Scientist: What is the target, and where does the binder sit?

Colleague: It is a ferredoxin from Sphingomonadaceae, possibly just one domain. The binder, a nanobody, sits on a mostly helical surface rich in methionine and cysteine. The structures and binding outcomes all come from computation, not measurement.

Scientist: Here is the target sequence: MAAHRQCVETATYAIGQDRSAESAKRIAILLDCAELCQVTANSMLRKSSQHALLCEACARLCENCAEACLSKDSDAVMRNCATICRDCARACRDMASMRM

And the starting nanobody, numbered sequentially along its chain: QVQLQESGGGLVQAGGSLRLSCTVSGRISSTAVMGWFRQAAGKGREFVAAMIWINGWTYHTDSVKGRFTISKDSAKNTMYLQMNSLKPEDTAVYYCAHLAEFDLAFPRGNYDNWGQGTQVTVSS

This is the structural model for those sequences.
Amino acid sequence: MAAHRQCVETATYAIGQDRSAESAKRIAILLDCAELCQVTANSMLRKSSQHALLCEACARLCENCAEACLSKDSDAVMRNCATICRDCARACRDMASMRM
Amino acid sequence: QVQLQESGGGLVQAGGSLRLSCTVSGRISSTAVMGWFRQAAGKGREFVAAMIWINGWTYHTDSVKGRFTISKDSAKNTMYLQMNSLKPEDTAVYYCAHLAEFDLAFPRGNYDNWGQGTQVTVSS
């Protein structure tokens, strides 16, 4: 499952559940993460010289996204998203050090 | 849908080399990742190495970095894993895997298709 798609689906899910200010912050992070994951993946497919910069930013954002998903009342949907985001963050840090 | 067939496994002494092959039937898309995984007896399957197919960009897990090299022959639709300086802890069933759409979580992602596996045994 693509990290981008998971973040978009989880943001949509969260909108349907809770409209609090806390939920709005979580949704914003999910959307930022979704966009950066896609941009970073596209950069990797092109072998971009800027991949390390994008991967580092993506890793940090995915970590923030995972934390946002794990609020005190997180359900199975939110926990699954957090797991995918943590895996993405770990992969991004590894890919940031890749050389061609 | 692609089908995968590994070959090249066997018994080798520590310090030796083996080259695994993964022949792919079907089309490998421009967004695909081809990967190698391994599973030692009683353990979970672990990521070894992968390649973004269209551009040849590769990634190896730390424990094999510098010893294993992933490569391809696009004309033969075949991926390789050259394993040098083999250690007893490299003993495992090795699987090739195909992921149709590159995803940044590819080392831990669910790949779409898997080969049957080939045994690699490294004696001390």
């Amino acid at each position: 499952m693509a990290a981008h798609r998971q973040c978009v689906e989880t943001a949509t899910y969260a909108i349907g559940q809770d409209r609090s200010a806390e939920s709005a912050k979580r949704i914003a992070i999910l959307l930022d993460c979704a966009e950066l994951c896609q941009v970073t993946a596209n950069s990797m497919l092109r072998k971009s010289s800027q991949h390390a910069l994008l991967c580092e930013a993506c890793a940090r954002l995915c970590e923030n996204c995972a934390e946002a998903c794990l609020s005190k009342d997180s359900d199975a949907v939110m926990r699954n998203c957090a797991t995918i985001c943590r895996d993405c963050a770990r992969a991004c840090r590894d890919m940031a050090s890749m050389r061609m | 849908q692609v089908q995968l067939q590994e070959s090249g496994g066997g018994l080798v002494q520590a310090g030796g080399s083996l080259r695994l092959s993964c022949t792919v039937s079907g089309r490998i898309s421009s967004t695909a990742v081809m990967g190698w995984f391994r599973q030692a007896a009683g353990k979970g399957r672990e990521f070894v190495a992968a390649m973004i197919w269209i551009n040849g960009w590769t990634y190896h897990t730390d424990s094999v970095k510098g010893r294993f090299t992933i490569s391809k022959d696009s004309a033969k639709n075949t991926m390789y894993l050259q394993m040098n300086s083999l250690k007893p802890e490299d003993t495992a069933v090795y699987y090739c895997a195909h992921l149709a759409e590159f995803d940044l979580a590819f080392p831990r992602g669910n790949y779409d298709n898997w080969g049957q596996g080939t045994q690699v045994t490294v004696s001390s």

Compared with this start, our running best, does W57V in CDR2 improve binding?

Colleague: No, predicted binding declines. The binder's W57 lies against target M44, K47, H51, M98 and M100, and valine yields no reliable pose. It is probably too small to span that patch.

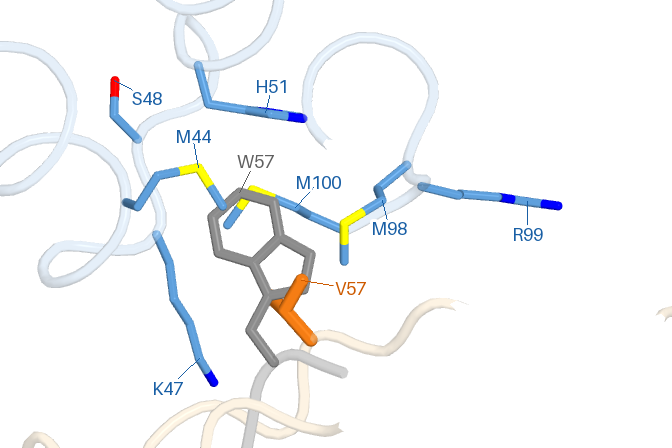
W57V near target M44, K47, H51 and M98, with the old side chain gray, the new one orange and target residues blue. Dashes in these pictures mark polar contacts in a single prediction; the text goes by what most predictions agree on, which may be fewer bonds.

Scientist: What does W57Y do to binding strength?

Colleague: Predicted strength decreases, again without a trustworthy pose. An aromatic ring alone seems insufficient, so tryptophan's broader face may matter. We keep W57.

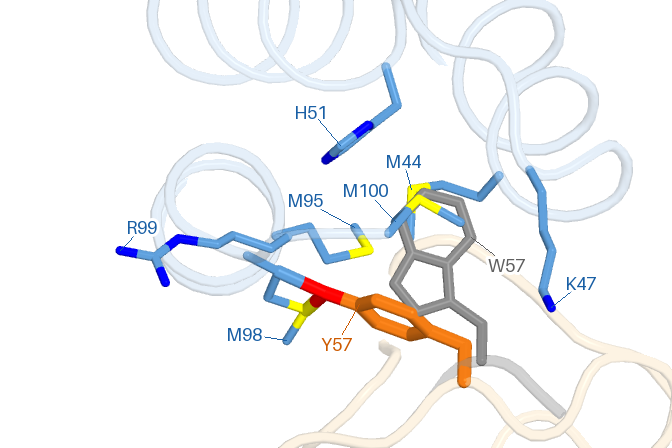
W57Y with target M44, K47, H51 and M98.

Scientist: Does Y59W/A105M/P107L weaken the interaction?

Colleague: No, it is predicted to tighten, making this the running best. In CDR2, W59 gives up tyrosine's hydrogen bond to target D94 and rests on M44, M98 and M100. In CDR3, positions 105 and 107 only grazed target A91. Now M105 meets target D87 and C88, and L107 meets D94, M95 and M98. The binder's R108 also gains a salt bridge to target D87. Added nonpolar bulk plausibly helps, but no single mutation can take the credit.

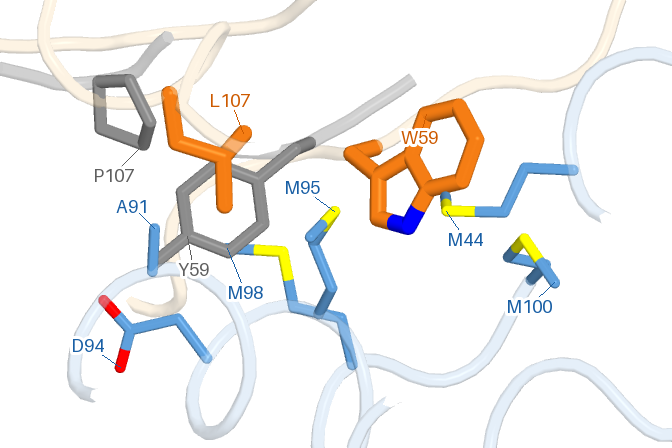
Y59W and P107L with target M44, D94, M95 and M98.

Scientist: What is the expected outcome of I52E in CDR2?

Colleague: Binding is likely impaired, so I52 stays. Isoleucine touches target M44, while glutamate gives no dependable pose. Burying a charge against methionine is probably costly.

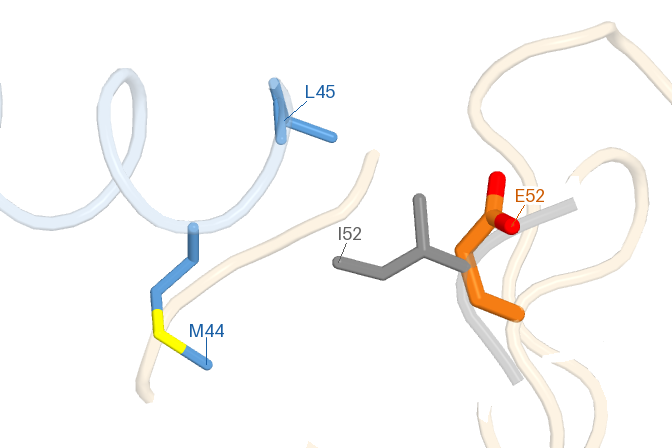
I52E with target M44 and L45.

Scientist: Does R108L in CDR3 improve binding?

Colleague: Yes, predicted binding improves, and we carry it forward. Arginine forms the salt bridge with target D87 but also lies near the positive R90. Leucine simply packs against target D87 and A91. Relief of repulsion may offset the lost bridge.

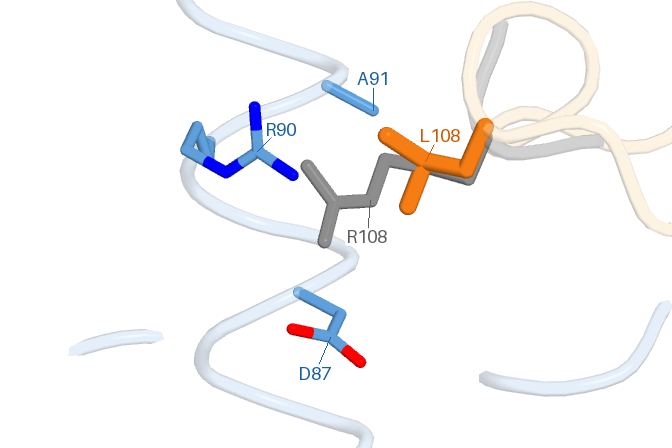
R108L with target D87, R90 and A91.

Scientist: How does E101D in CDR3 affect binding strength?

Colleague: Predicted strength is essentially unaffected. Neither acid makes a lasting contact with the target, so shortening it presumably matters little. E101 stays.

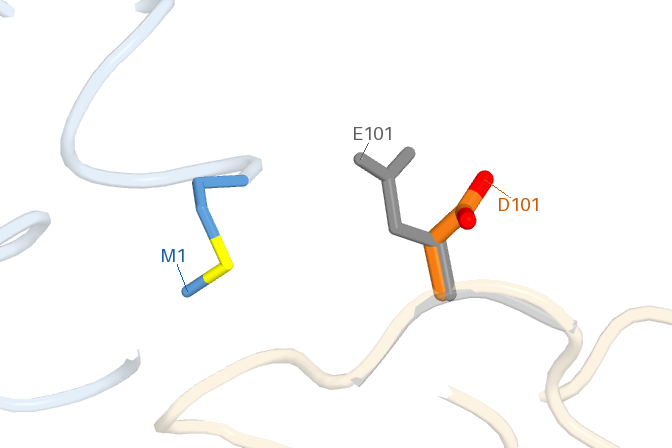
E101D with target M1.

Scientist: Does F102V, next door, weaken the interaction?

Colleague: No, the modelled interaction tightens, giving a new running best. Valine keeps phenylalanine's contacts with target M44 and L45 but loses A41. Meanwhile the binder's F106 reaches target M44, and L107 reaches A91. The smaller side chain may let CDR3 settle more closely.

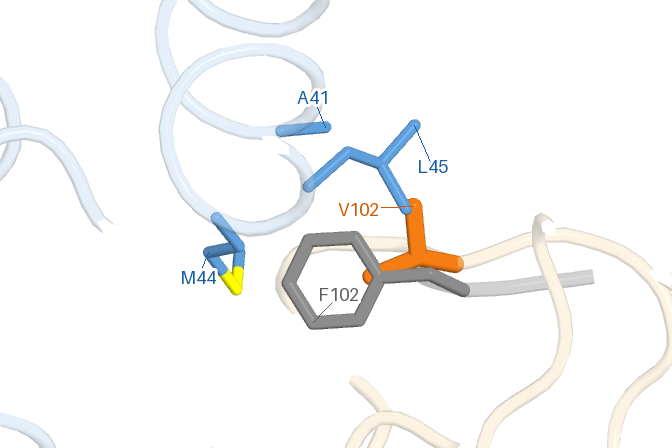
F102V with target A41, M44 and L45.

Scientist: What should we expect from L104T in CDR3?

Colleague: Binding is likely improved, and this becomes the running best. Threonine retains target C37, T40 and C92, shedding leucine's contacts with A41, C88 and M95. The binder's M105 gains target A2. Perhaps a compact residue fits better between these helices.

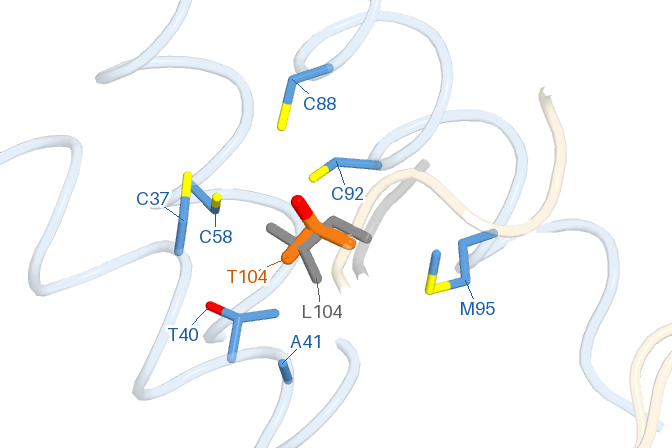
L104T with target C37, T40, A41, C88 and C92.

Scientist: Does going back with L108R improve binding now?

Colleague: No, predicted binding is on a par, so L108 stays. The salt bridge to target D87 returns, as does the like charge near R90, and the binder's N55 loses a backbone hydrogen bond to target K47. Leucine's earlier advantage may depend on the surrounding loop, which has since changed.

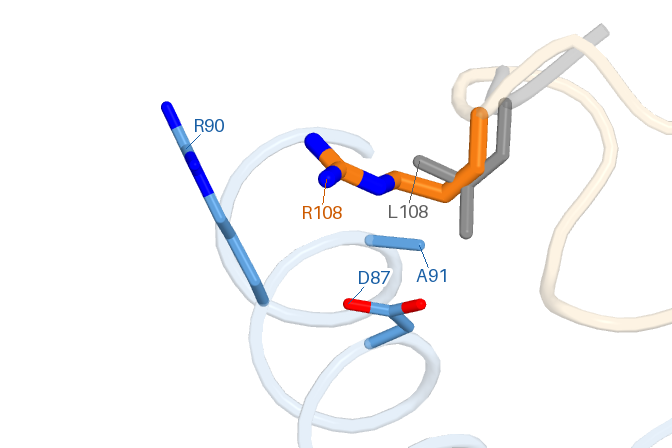
L108R with target D87, R90 and A91.

Scientist: What is the impact of F106E in CDR3?

Colleague: Predicted binding strength drops sharply. Phenylalanine nestles against target M44 and M95, whereas glutamate touches A2 instead. The binder's T104 also loses target C37, and L107 loses D94 and M98. The ring seems to support the loop's packing, so we keep it.

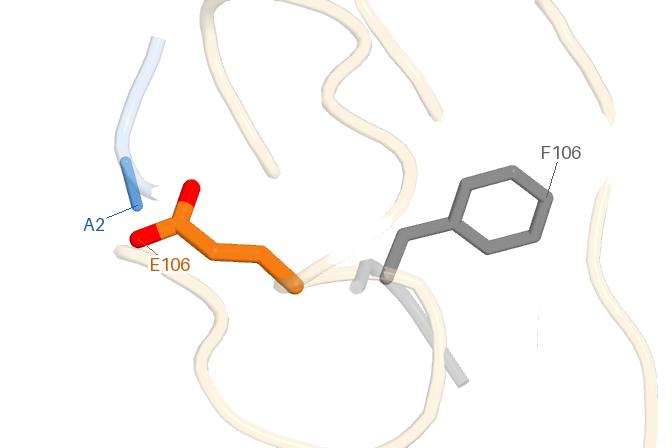
F106E with target A2, the old binder overlaid on the new pose.

Scientist: Does F106Y weaken the interaction?

Colleague: Yes, greatly, in the prediction. The pose shifts, and tyrosine leaves the methionines to hydrogen-bond with target Q6 and touch I84. The binder's W59 loses target M44. Even an added hydroxyl appears to suit the original nonpolar spot poorly, and F106 stays.

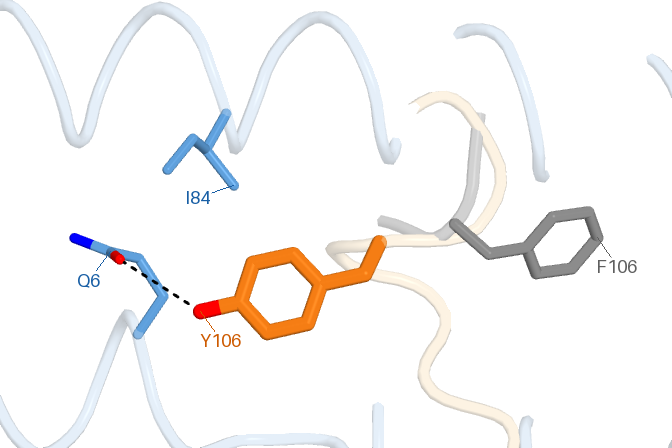
F106Y with target Q6 and I84, the old binder overlaid on the new pose.

Scientist: What is expected of W57M/W59Y/L108N?

Colleague: Binding is likely impaired, so none is kept. M57 loses tryptophan's contact with target H51. Y59 hydrogen-bonds to that histidine but gives up target M44 and a hydrogen bond to the M95 backbone. N108 has no steady contact where leucine met target D87 and A91. Reduced packing may be responsible, but the mutations' effects cannot be separated.

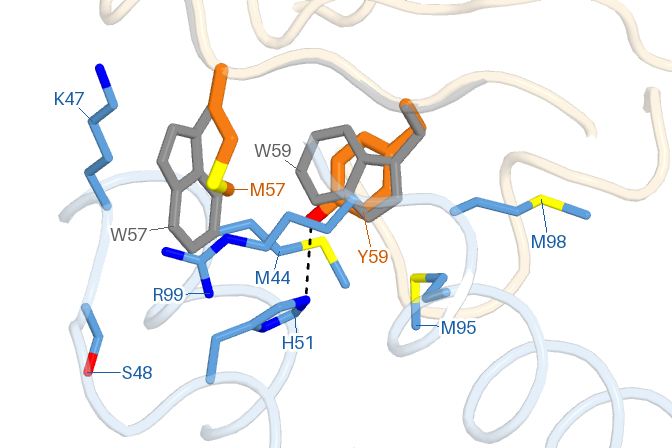
W57M and W59Y with target M44, H51, M95 and M98.

Scientist: Does L108I improve on the running best?

Colleague: No, predicted binding declines steeply, and L108 stays. Leucine rests on target D87 and A91, yet its isomer produces no reliable pose. Branching nearer the backbone might disturb the loop, but the contacts do not explain so large a drop.

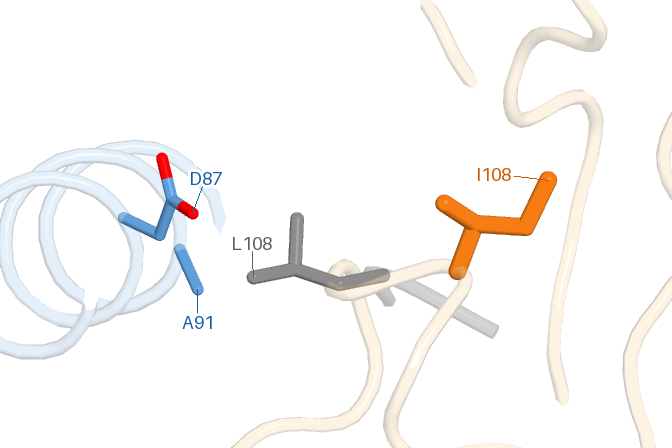
L108I with target D87 and A91.

Scientist: How does D103I/T104L/M105Y in CDR3 affect binding strength?

Colleague: Predicted strength falls a long way, and no credible pose emerges. In the running best, which stands, D103 touches target A2, T104 meets C37, T40 and C92, and M105 spans A2, A3, I84, D87 and C88. The bulkier trio may crowd the site, though no one mutation can be blamed.

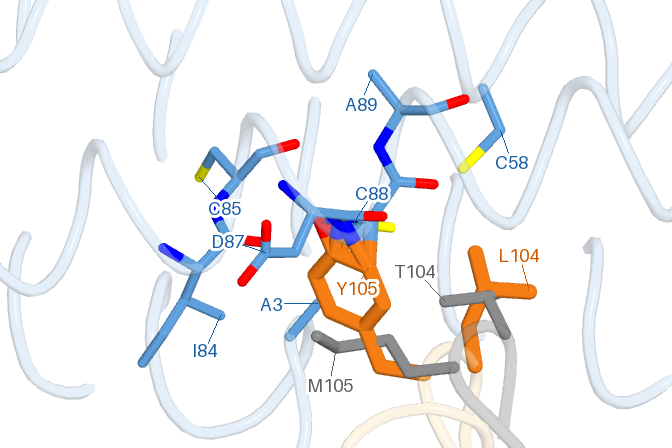
T104L and M105Y with target A3, I84, D87 and C88.

Scientist: Does F106Q weaken the interaction?

Colleague: Yes, the modelled interaction is much weaker, so F106 remains. Glutamine leaves target M44 and M95 and only brushes A2, while the binder's T104 and M105 lose contacts. Being neutral, it suggests the trouble here is polarity or lost ring packing, beyond charge alone.

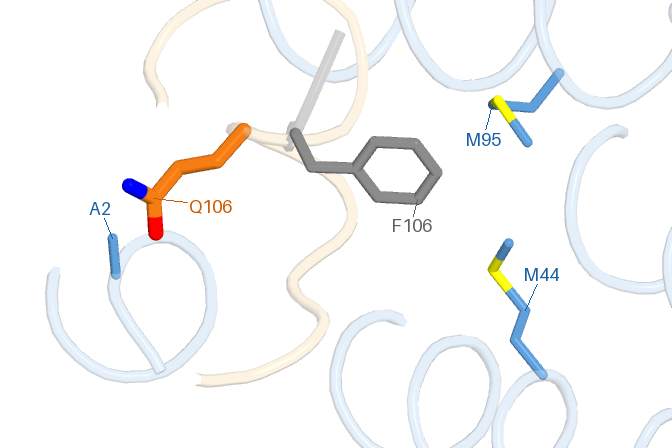
F106Q with target A2, M44 and M95.

Scientist: What is the expected result of T104V?

Colleague: Binding is likely comparable, and T104 stays. Valine keeps target C37, T40 and C92 and adds A41 and C88, though the binder's M105 loses target A2. The two residues share a shape, so compactness probably matters more than the hydroxyl.

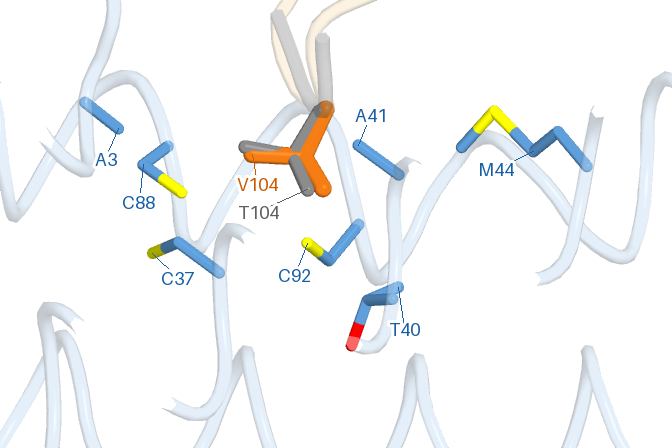
T104V with target C37, T40, A41, C88 and C92.

Scientist: Does T31I/T104N/L108Y improve binding?

Colleague: No, predicted binding declines heavily, so none is carried forward. I31 in CDR1 packs against target L45, which threonine only skimmed. N104 trades packing on target C37 for hydrogen bonds to the C37 and A41 backbone. Y108 leaves target D87 and hydrogen-bonds to R90 and D94. These new contacts do not explain the decline, and no mutation is isolated.

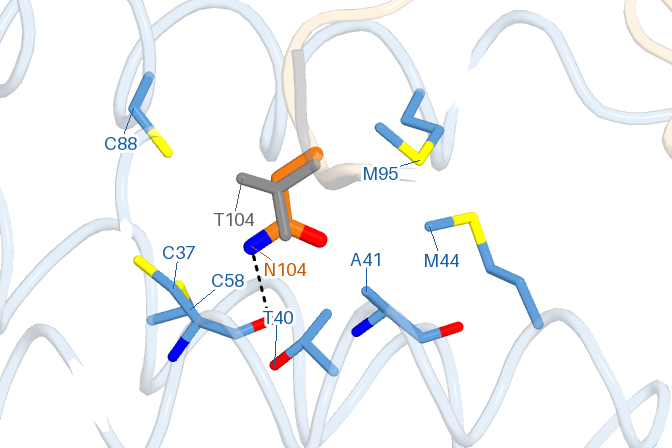
T104N with target C37, T40 and A41.

Scientist: What does V102W do to binding strength?

Colleague: Predicted strength decreases greatly, with no dependable pose, so V102 stays. Valine fits against target M44 and L45. Since it also outdoes phenylalanine, space there is probably limited.

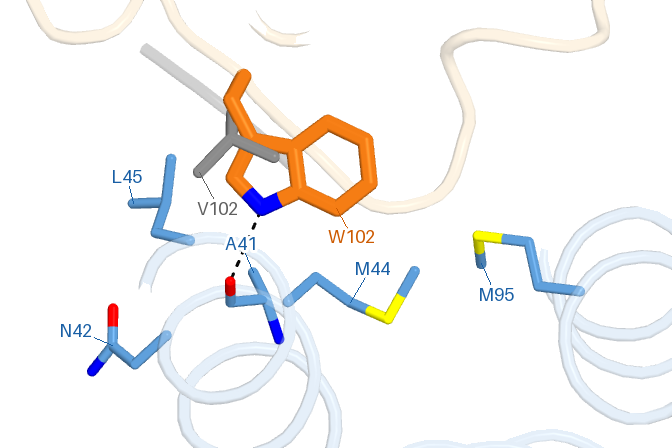
V102W with target A41, M44 and L45.

Scientist: Which design comes out best overall?

Colleague: The one carrying Y59W/F102V/L104T/A105M/P107L/R108L. It has a confidently modelled interface and is predicted to bind far better than the start.

Its sequence is: QVQLQESGGGLVQAGGSLRLSCTVSGRISSTAVMGWFRQAAGKGREFVAAMIWINGWTWHTDSVKGRFTISKDSAKNTMYLQMNSLKPEDTAVYYCAHLAEVDTMFLLGNYDNWGQGTQVTVSS

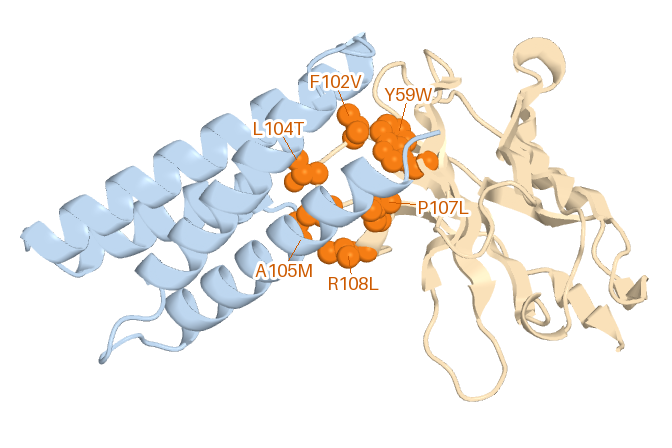
The final complex, with the target pale blue, the binder pale orange and side chains that differ from the start as orange spheres.

Scientist: So what does this target want from a binder?

Colleague: The predictions favor well-fitted, largely nonpolar packing around target M44, M95 and M98. In CDR2, they favor the binder's I52 and broad W57, alongside W59. The binder's N55, T58, H60 and K65 add hydrogen bonds to the target backbone, though they are never varied.

In CDR3, they favor compact side chains at 102 and 104, valine at the first and threonine or valine at the second, with phenylalanine at 106. M105 and L107 extend the packing, although their benefit, like that of W59, is seen only as a group. Position 108 accepts leucine or arginine.

The predictions argue against charge at binder position 52, smaller residues at 57, large rings at 102, polar groups at 106 and isoleucine at 108. On this surface, they reward fit more consistently than extra contacts or hydrogen bonds.